# Substitutions in a minibinder against ribosome maturation factor RimM

The target was ribosome maturation factor RimM.

Target sequence: MYKNPGPGIAGWPLKSYLCGLMTNYNSIGKIVATFGVKGEVVLQHQLGKKTSLKGLESVFIEEKKDEMLPYFLEGARIKNDDELFLKFEGINTKEAAHKLMQKRVWLPQEEFEKYVSKSAPIMLLGYHIINEGTDLGEILEIIEQPHQLLCRIDLKGKEALIPVHEDFLLKIDKKKKQVHVELPEGLLDIYS

Starting binder: QNLKTPEQFADMYINFGQAFERMLQRAIKSGDKKKIEEVIKDHEERIKRLDRRFIESLKKRAAQ

A model of the two together, with the target as the first chain:
């Protein structure tokens, strides 16, 4: 009788081999309403510009946390500056559309970057804050304020809200996905 | 155009398979035979749509 099953059963990192797929996705918004009786929904999006998602064939919709299913688009059309009417293949009734209510819609990073405004603050999600050469961590949330962005990171296991203001900003490196700053002396001590 | 690459389709198949495994396990744990059948049927319909789109993408690439 096996007490320690072989590496191919319990010990092999099938999830670790695939886990990078889940970390490379960004939410573009949430389904907030049904429209009509033929399966259309309203997406409230965070793309930072008026768009009809031209050329986009599919999205992922989160059924439950960490359970994303692909849905193919039959059509997308502008409702207003931050909302779209969407029609998905296989969703053909109001009842089926209603099952999608309040679910978040996701794109792989590469597709997300094609559709988000380049000036939208949400572009910086997933970037690392580099303070005078030191990597402080990945931006997990962005809170937009009138004169700055507050970027939430996990700093040594604790939540830290790093202000990114033009006075502190040295550069944004889109190739390396880094935000380089020179933070005021003592700011990080608040989070220690 | 924004045609998905074979690698992007592979990602879709992987994500779909992982979600299906979890949905099926929950249905089995519930003991509800009807729910198990619904999960399997939903999987079958979704994989047909995914397969169709993948094959179409391959044909378009082969025609270039």
């Amino acid at each position: 009788m096996y007490k320690n099953p072989g590496p191919g059963i319990a010990g092999w990192p099938l999830k670790s081999y695939l886990c990078g797929l889940m970390t490379n996705y960004n939410s573009i918004g949430k389904i907030v309403a049904t429209f009509g009786v033929k399966g259309e929904v309203v997406l409230q999006h965070q793309l930072g510009k008026k768009t009809s998602l031209k050329g986009l064939e599919s999205v992922f919709i989160e059924e439950k946390k960490d359970e994303m299913l692909p849905y193919f688009l039959e059509g997308a059309r502008i409702k207003n500056d931050d909302e779209l009417f969407l029609k998905f293949e296989g969703i053909n009734t109001k009842e089926a559309a209603h099952k999608l209510m309040q679910k978040r819609v996701w794109l792989p990073q590469e597709e997300f970057e094609k559709y988000v405004s380049k000036s939208a603050p949400i572009m910086l999600l997933g970037y690392h804050i580099i303070n005078e050469g030191t990597d402080l961590g990945e931006i997990l949330e962005i809170i937009e304020q009138p004169h700055q962005l507050l970027c939430r990171i996990d700093l040594k296991g604790k939540e830290a809200l790093i202000p990114v203001h033009e006075d502190f900003l040295l550069k944004i490196d889109k190739k390396k996905k880094q935000v380089h700053v020179e933070l005021p002396e003592g700011l990080l001590d608040i989070y220690s | 155009q924004n045609l998905k690459t074979p690698e992007q389709f592979a990602d879709m198949y992987i994500n779909f398979g992982q979600a299906f495994e979890r949905m099926l396990q929950r249905a089995i744990k519930s003991g509800d035979k009807k729910k198990i059948e619904e999960v399997i049927k939903d999987h079958e319909e979704r994989i047909k749509r995914l397969d169709r789109r993948f094959i179409e993408s391959l044909k378009k690439r082969a025609a270039q």

All structures here were predictions, and the binding outcomes were computed from them rather than measured.

## M12→S

Against the starting design, M12→S was predicted to make a poorer binder. M12, on the binder's first helix, had rested against target F60, P70 and F72, and with serine there the complex could not be modelled reliably. A short, polar side chain probably could not cover this hydrophobic patch as methionine had. The starting design remained the running best.

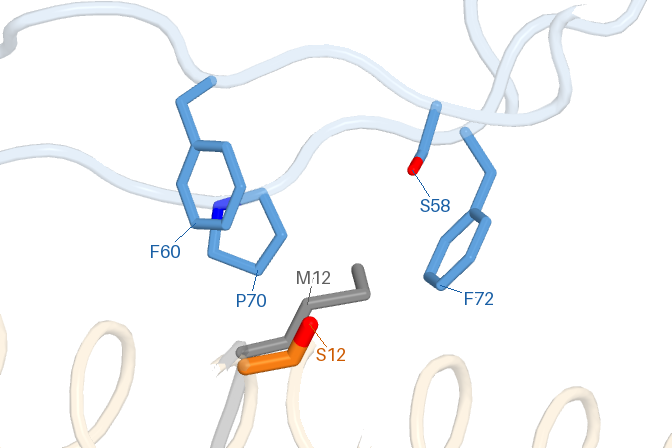
M12→S laid onto the earlier pose, with the old side chain gray, the new one orange, and target S58, F60, P70 and F72 blue. Each close-up shows one of several predicted models, with close polar atoms joined by dashes; the text follows the consensus of the predictions, so the two can differ.

## R53→K

With R53→K, predicted binding went up. Lysine, on the binder's second helix, kept both of the arginine's interactions, lying against target F72 and forming a salt bridge with target E89. The difference appeared one turn away, where binder R49 gained contact with F72 and its own salt bridge to E89. The slimmer lysine may have left its neighbour more room. This design became the running best.

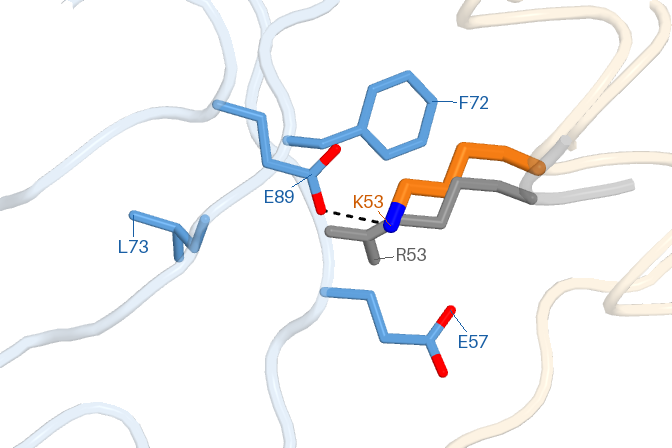
R53→K beside target E57, F72, L73 and E89.

## A19→K

Under A19→K, the modelled interface became far weaker. Binder A19 had tucked its methyl group against target E67 and L69, and the lysine design had no dependable placement. A positive charge near a glutamate might look attractive, but the likely problem was space, since alanine lets a helix approach more closely than a long side chain does. A19 was retained.

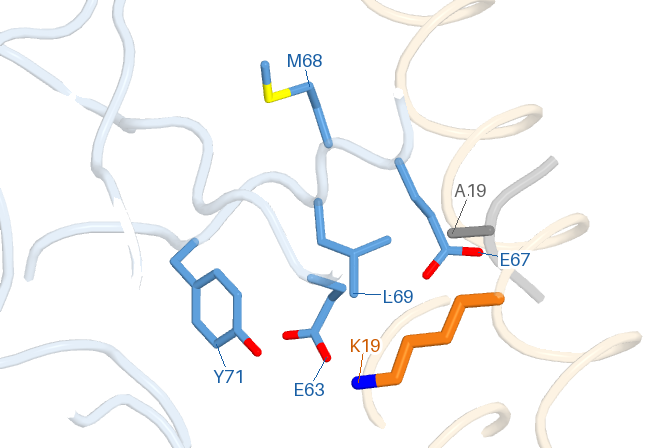
A19→K among target E63, E67, M68, L69 and Y71.

## D11→S and R22→M

The prediction placed D11→S with R22→M far below the running best. Binder D11 had only grazed target T23 and Y25, whereas binder R22 had hydrogen-bonded to the backbone of target D66 and leaned on E67. No reliable arrangement emerged for the new complex. Methionine's side chain cannot donate that hydrogen bond, which made it the likelier culprit, although the substitutions were not tested separately. Neither was kept.

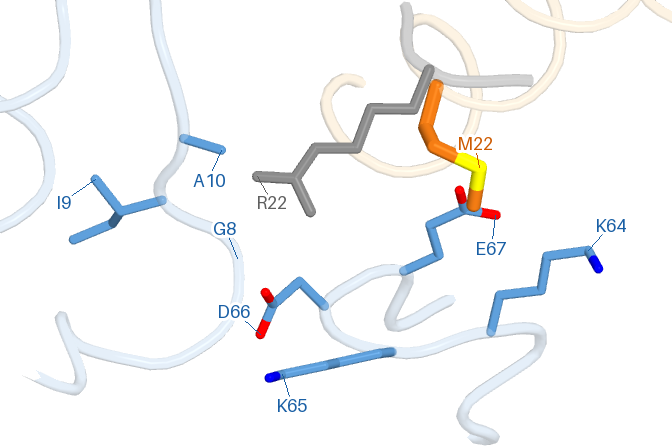
R22→M laid onto the earlier pose, near target K64, K65, D66 and E67.

## N2→S and L50→I

Against the running best, N2→S with L50→I was predicted to give a far poorer binder. N2, in the binder's opening loop, had brushed target G55 and E57, while L50 on the second helix had sat against target F72. The new design could not be placed with confidence. Isoleucine branches close to the backbone and may have suited the helix less well, but the loop change could also have contributed. Both were dropped.

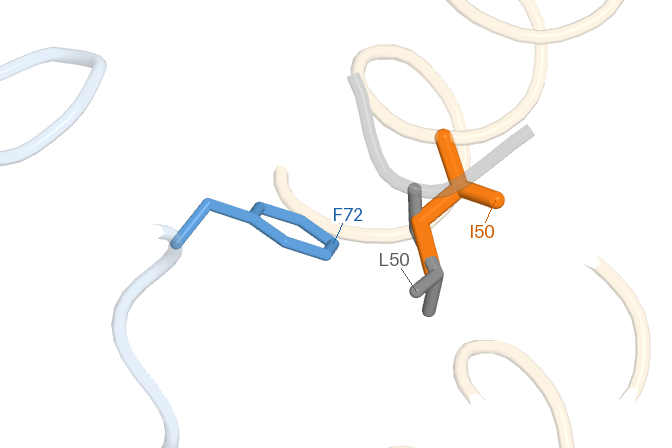
L50→I next to target F72.

## R22→K and R49→E

For R22→K with R49→E, computed binding fell sharply, and the binder's position became uncertain. Binder R22 had reached the backbone of target D66, and binder R49 had touched target F72 and paired with E89. Lysine offers less reach and fewer hydrogen-bond donors than arginine, and glutamate would put a negative charge beside E89. Either could have hurt, and both arginines stayed.

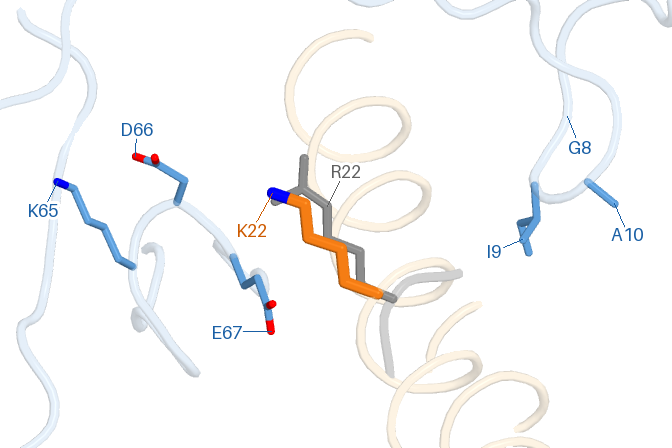
R22→K near target K65, D66 and E67, with G8, I9 and A10 also drawn.

## E21→Y and K53→H

Under E21→Y and K53→H, the predicted interface became far stronger. Binder E21 had skimmed target W12, and the tyrosine made no consistent contact. Histidine at binder position 53 stayed against target F72 and exchanged the lysine's salt bridge for hydrogen bonds to both target E57 and E89, also packing against the latter. In the binder's loop, N2 gained a hydrogen bond to target Y115, and K4 met target E57.

A compact ring with two nitrogens plausibly suited a spot where an aromatic residue lay near two carboxylates. Still, no design isolated the histidine from the tyrosine, and both were carried forward in the new running best.

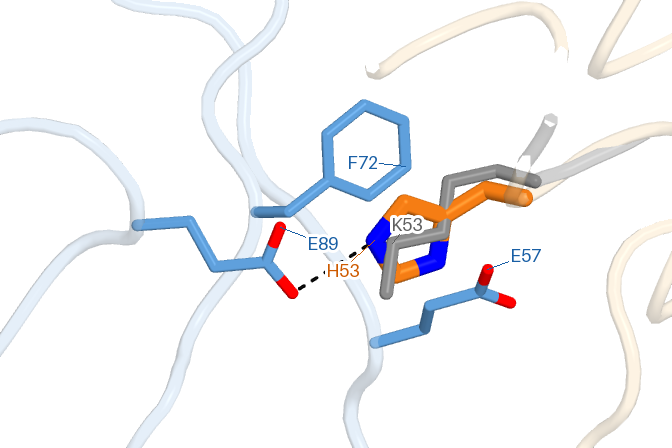
K53→H with target E57, F72 and E89.

## R26→P

The calculation put R26→P far below the running best. Binder R26 had lain along target K64, despite their like charges, and formed a salt bridge with target E67. Proline made no lasting contact, and the binder shifted. Its I14 and Q18 picked up target L18, but its N15 left target F60 and its R49 lost both the F72 contact and the E89 salt bridge. Besides removing a charge pair, proline probably disturbed the first helix, since it has no backbone amide hydrogen. It was not kept.

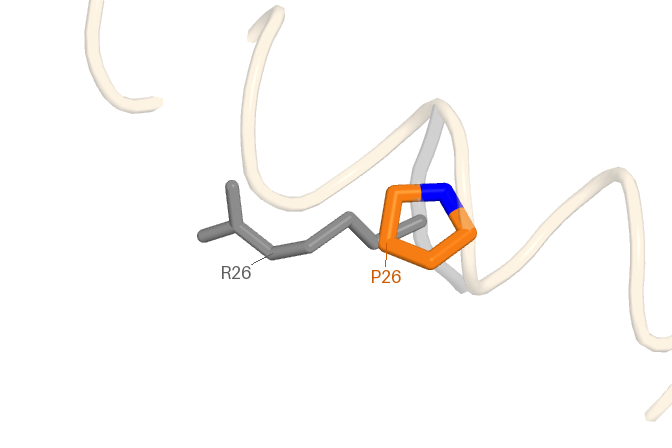
R26→P with the old binder laid onto the new pose, and no target residue near enough to draw.

## N15→H

Against the running best, N15→H was predicted to leave binding about unchanged. Binder N15 had hydrogen-bonded to target Y25 and touched F60 and M68. Histidine preserved the hydrogen bond and the F60 contact, and packed against Y25 in place of M68. The two side chains apparently did much the same job, and asparagine remained.

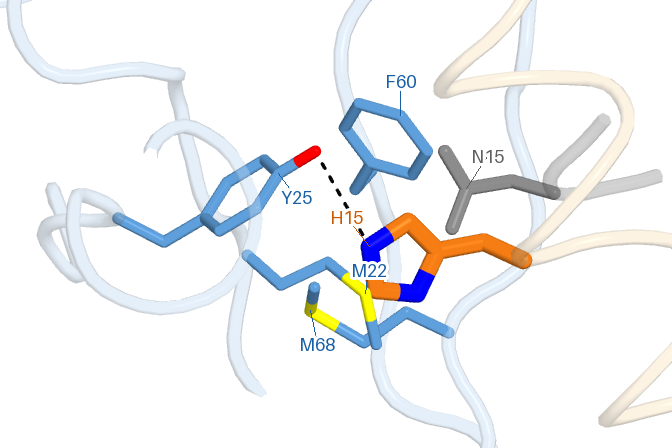
N15→H among target M22, Y25, F60 and M68.

## D51→A

With D51→A, predicted binding dropped steeply. Neither side chain at this position on the binder's second helix touched the target consistently, so direct contacts did not explain the result. The binder moved, its N2 losing the hydrogen bond to target Y115 and its K4 losing packing with target E57 and E111. Aspartate may have helped maintain the binder's own shape, though that is conjecture. D51 stayed.

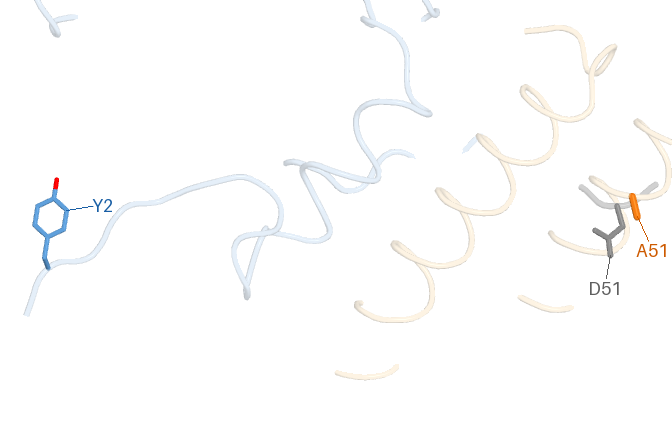
D51→A with target Y2.

## Q8→Y and R26→Q

Under Q8→Y and R26→Q, the modelled interface became weaker. Binder Q8 had made only glancing contact with target E110 and E111, and tyrosine found a hydrogen bond to target S58. Glutamine at binder position 26, however, gave up the salt bridge to target E67 and scarcely reached K64. In the shifted complex, binder R22 came close to the like charge of K64, and binder N15 left target F60. Losing the salt bridge would fit both this result and that of R26→P, but the tyrosine's share was unknown. Neither substitution went forward.

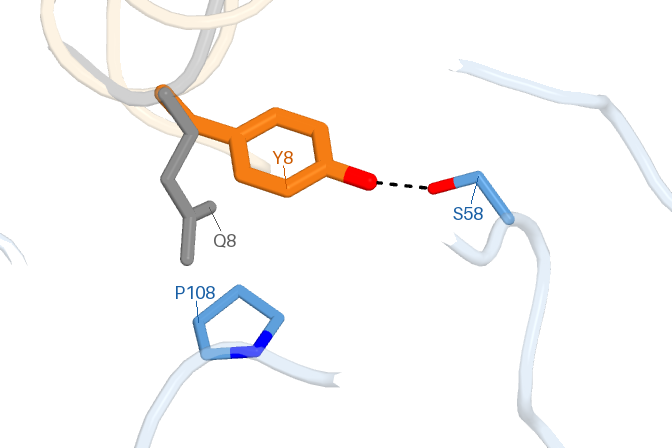
Q8→Y with the old binder laid onto the new pose, near target S58 and P108.

## L50→W

The prediction placed L50→W about level with the running best. Leucine had packed against target F72, which the larger tryptophan only brushed. Binder R46 gained a hydrogen bond to the backbone of target P70, while binder R49 lost its salt bridge with target E89. These changes may have offset each other, and the extra bulk brought no evident benefit. L50 was retained.

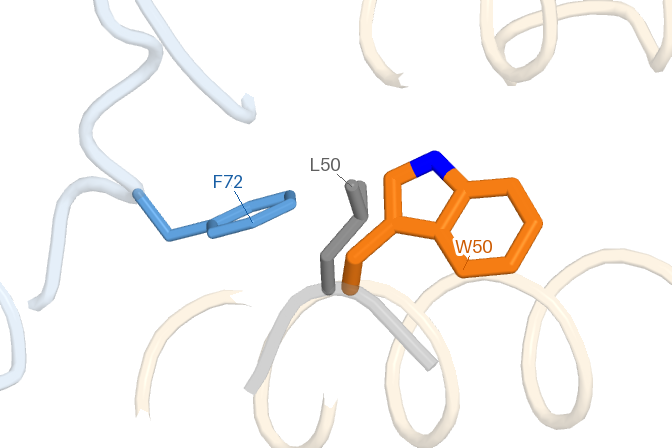
L50→W beside target F72.

## R49→W

Against the running best, R49→W was expected to make a far poorer binder. Tryptophan still lay against target F72 and E89 and also reached G90, but it could not form the arginine's salt bridge. Binder M23 and L50 gained contacts with target L69 and P70 respectively, while binder K4 lost packing with target E57 and E111.

The missing salt bridge was unlikely to be the whole explanation, because L50→W had lost it without penalty. A bulky, largely nonpolar ring may simply have been a poor match for this acidic loop. R49 stayed.

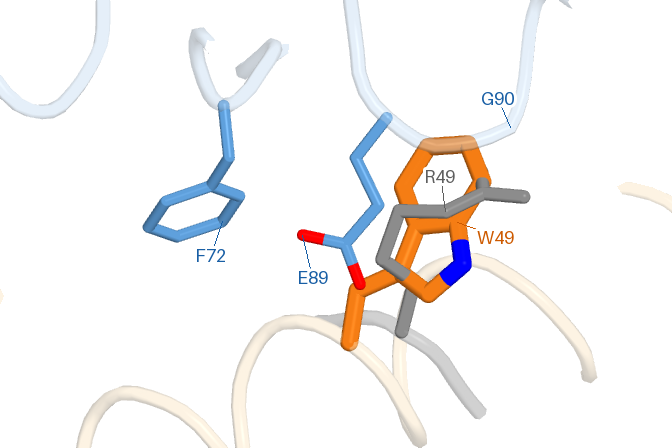
R49→W against target F72, E89 and G90.

## M12→Y

For M12→Y, computed binding went down markedly. Tyrosine kept the methionine's contacts with target F60, P70 and F72 and added a hydrogen bond to S58. Yet the binder shifted, and its loop lost the hydrogen bond to target Y115 and packing with E111. Taken with the serine result, this suggested that the patch favored a flexible, nonpolar side chain of moderate size, and that a rigid ring could not fit without displacing the binder. M12 was kept.

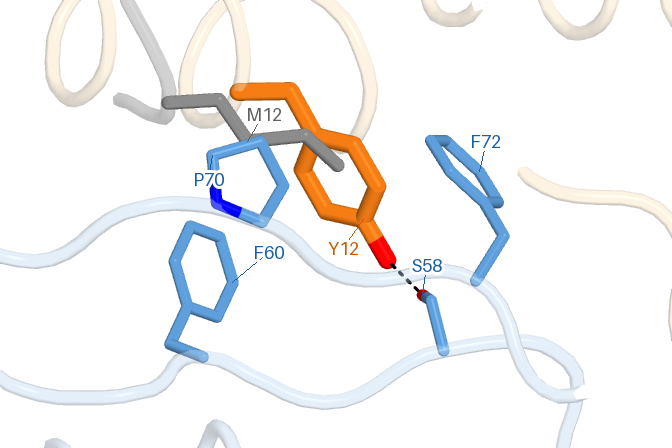
M12→Y among target S58, F60, P70 and F72.

## F16→A

Under F16→A, the predicted interface became stronger. Alanine still touched target P70, as phenylalanine had, but the binder settled differently. Its F9 now met target F72, and its M23 met target E63 and L69, while the opening loop gave up the Y115 hydrogen bond and packing with target E57 and E111. Removing the ring probably let the first helix seat better along its length. The loop contacts, some of which had also vanished in poorer designs, thus appeared dispensable here. This design became the running best.

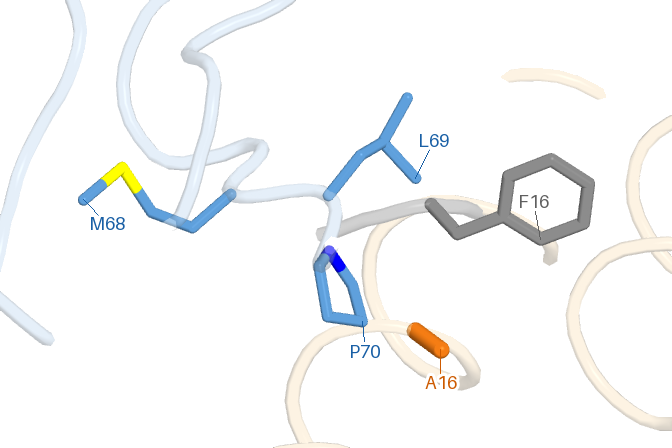
F16→A beside target M68, L69 and P70.

## The design with F16→A, E21→Y and R53→H

The best design overall carried F16→A, E21→Y and R53→H, the last by way of lysine, and was predicted to bind far better than the starting design, with a confidently modelled interface.

Final binder: QNLKTPEQFADMYINAGQAFYRMLQRAIKSGDKKKIEEVIKDHEERIKRLDRHFIESLKKRAAQ

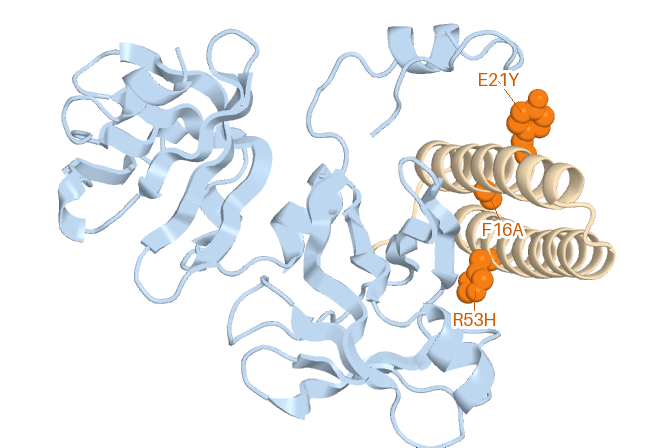
The whole final complex, with the target pale blue, the binder pale orange, and the side chains from F16→A, E21→Y and R53→H as orange spheres.

## What the predictions favored against RimM

The predictions favored a binder whose first helix lay closely over the hydrophobic strand residues F60, L69, P70 and F72 of the target. Methionine at binder position 12 did better than serine or tyrosine, and alanine at 16 and 19 did better than the larger residues compared with it, while binder F9 and M23 extended the packing at either end.

Around that patch, the models favored polar side chains matched to their partners. Binder position 15 took asparagine or histidine to hydrogen-bond with target Y25. Binder R22 and R46 reached the target backbone at D66 and P70, and R26 paired with target E67. Near target F72 and E89, the preferred binder residues were arginine at 49, leucine or tryptophan at 50, and histidine at 53, although that histidine was only tested alongside Y21.

The predictions argued against proline within the first helix, crowding the close-fitting face, replacing R49 with a bulky aromatic, and removing D51 merely because it made no regular contact with the target. An added contact was no guarantee of better predicted binding, and how well the helices seated as a whole seemed to matter more.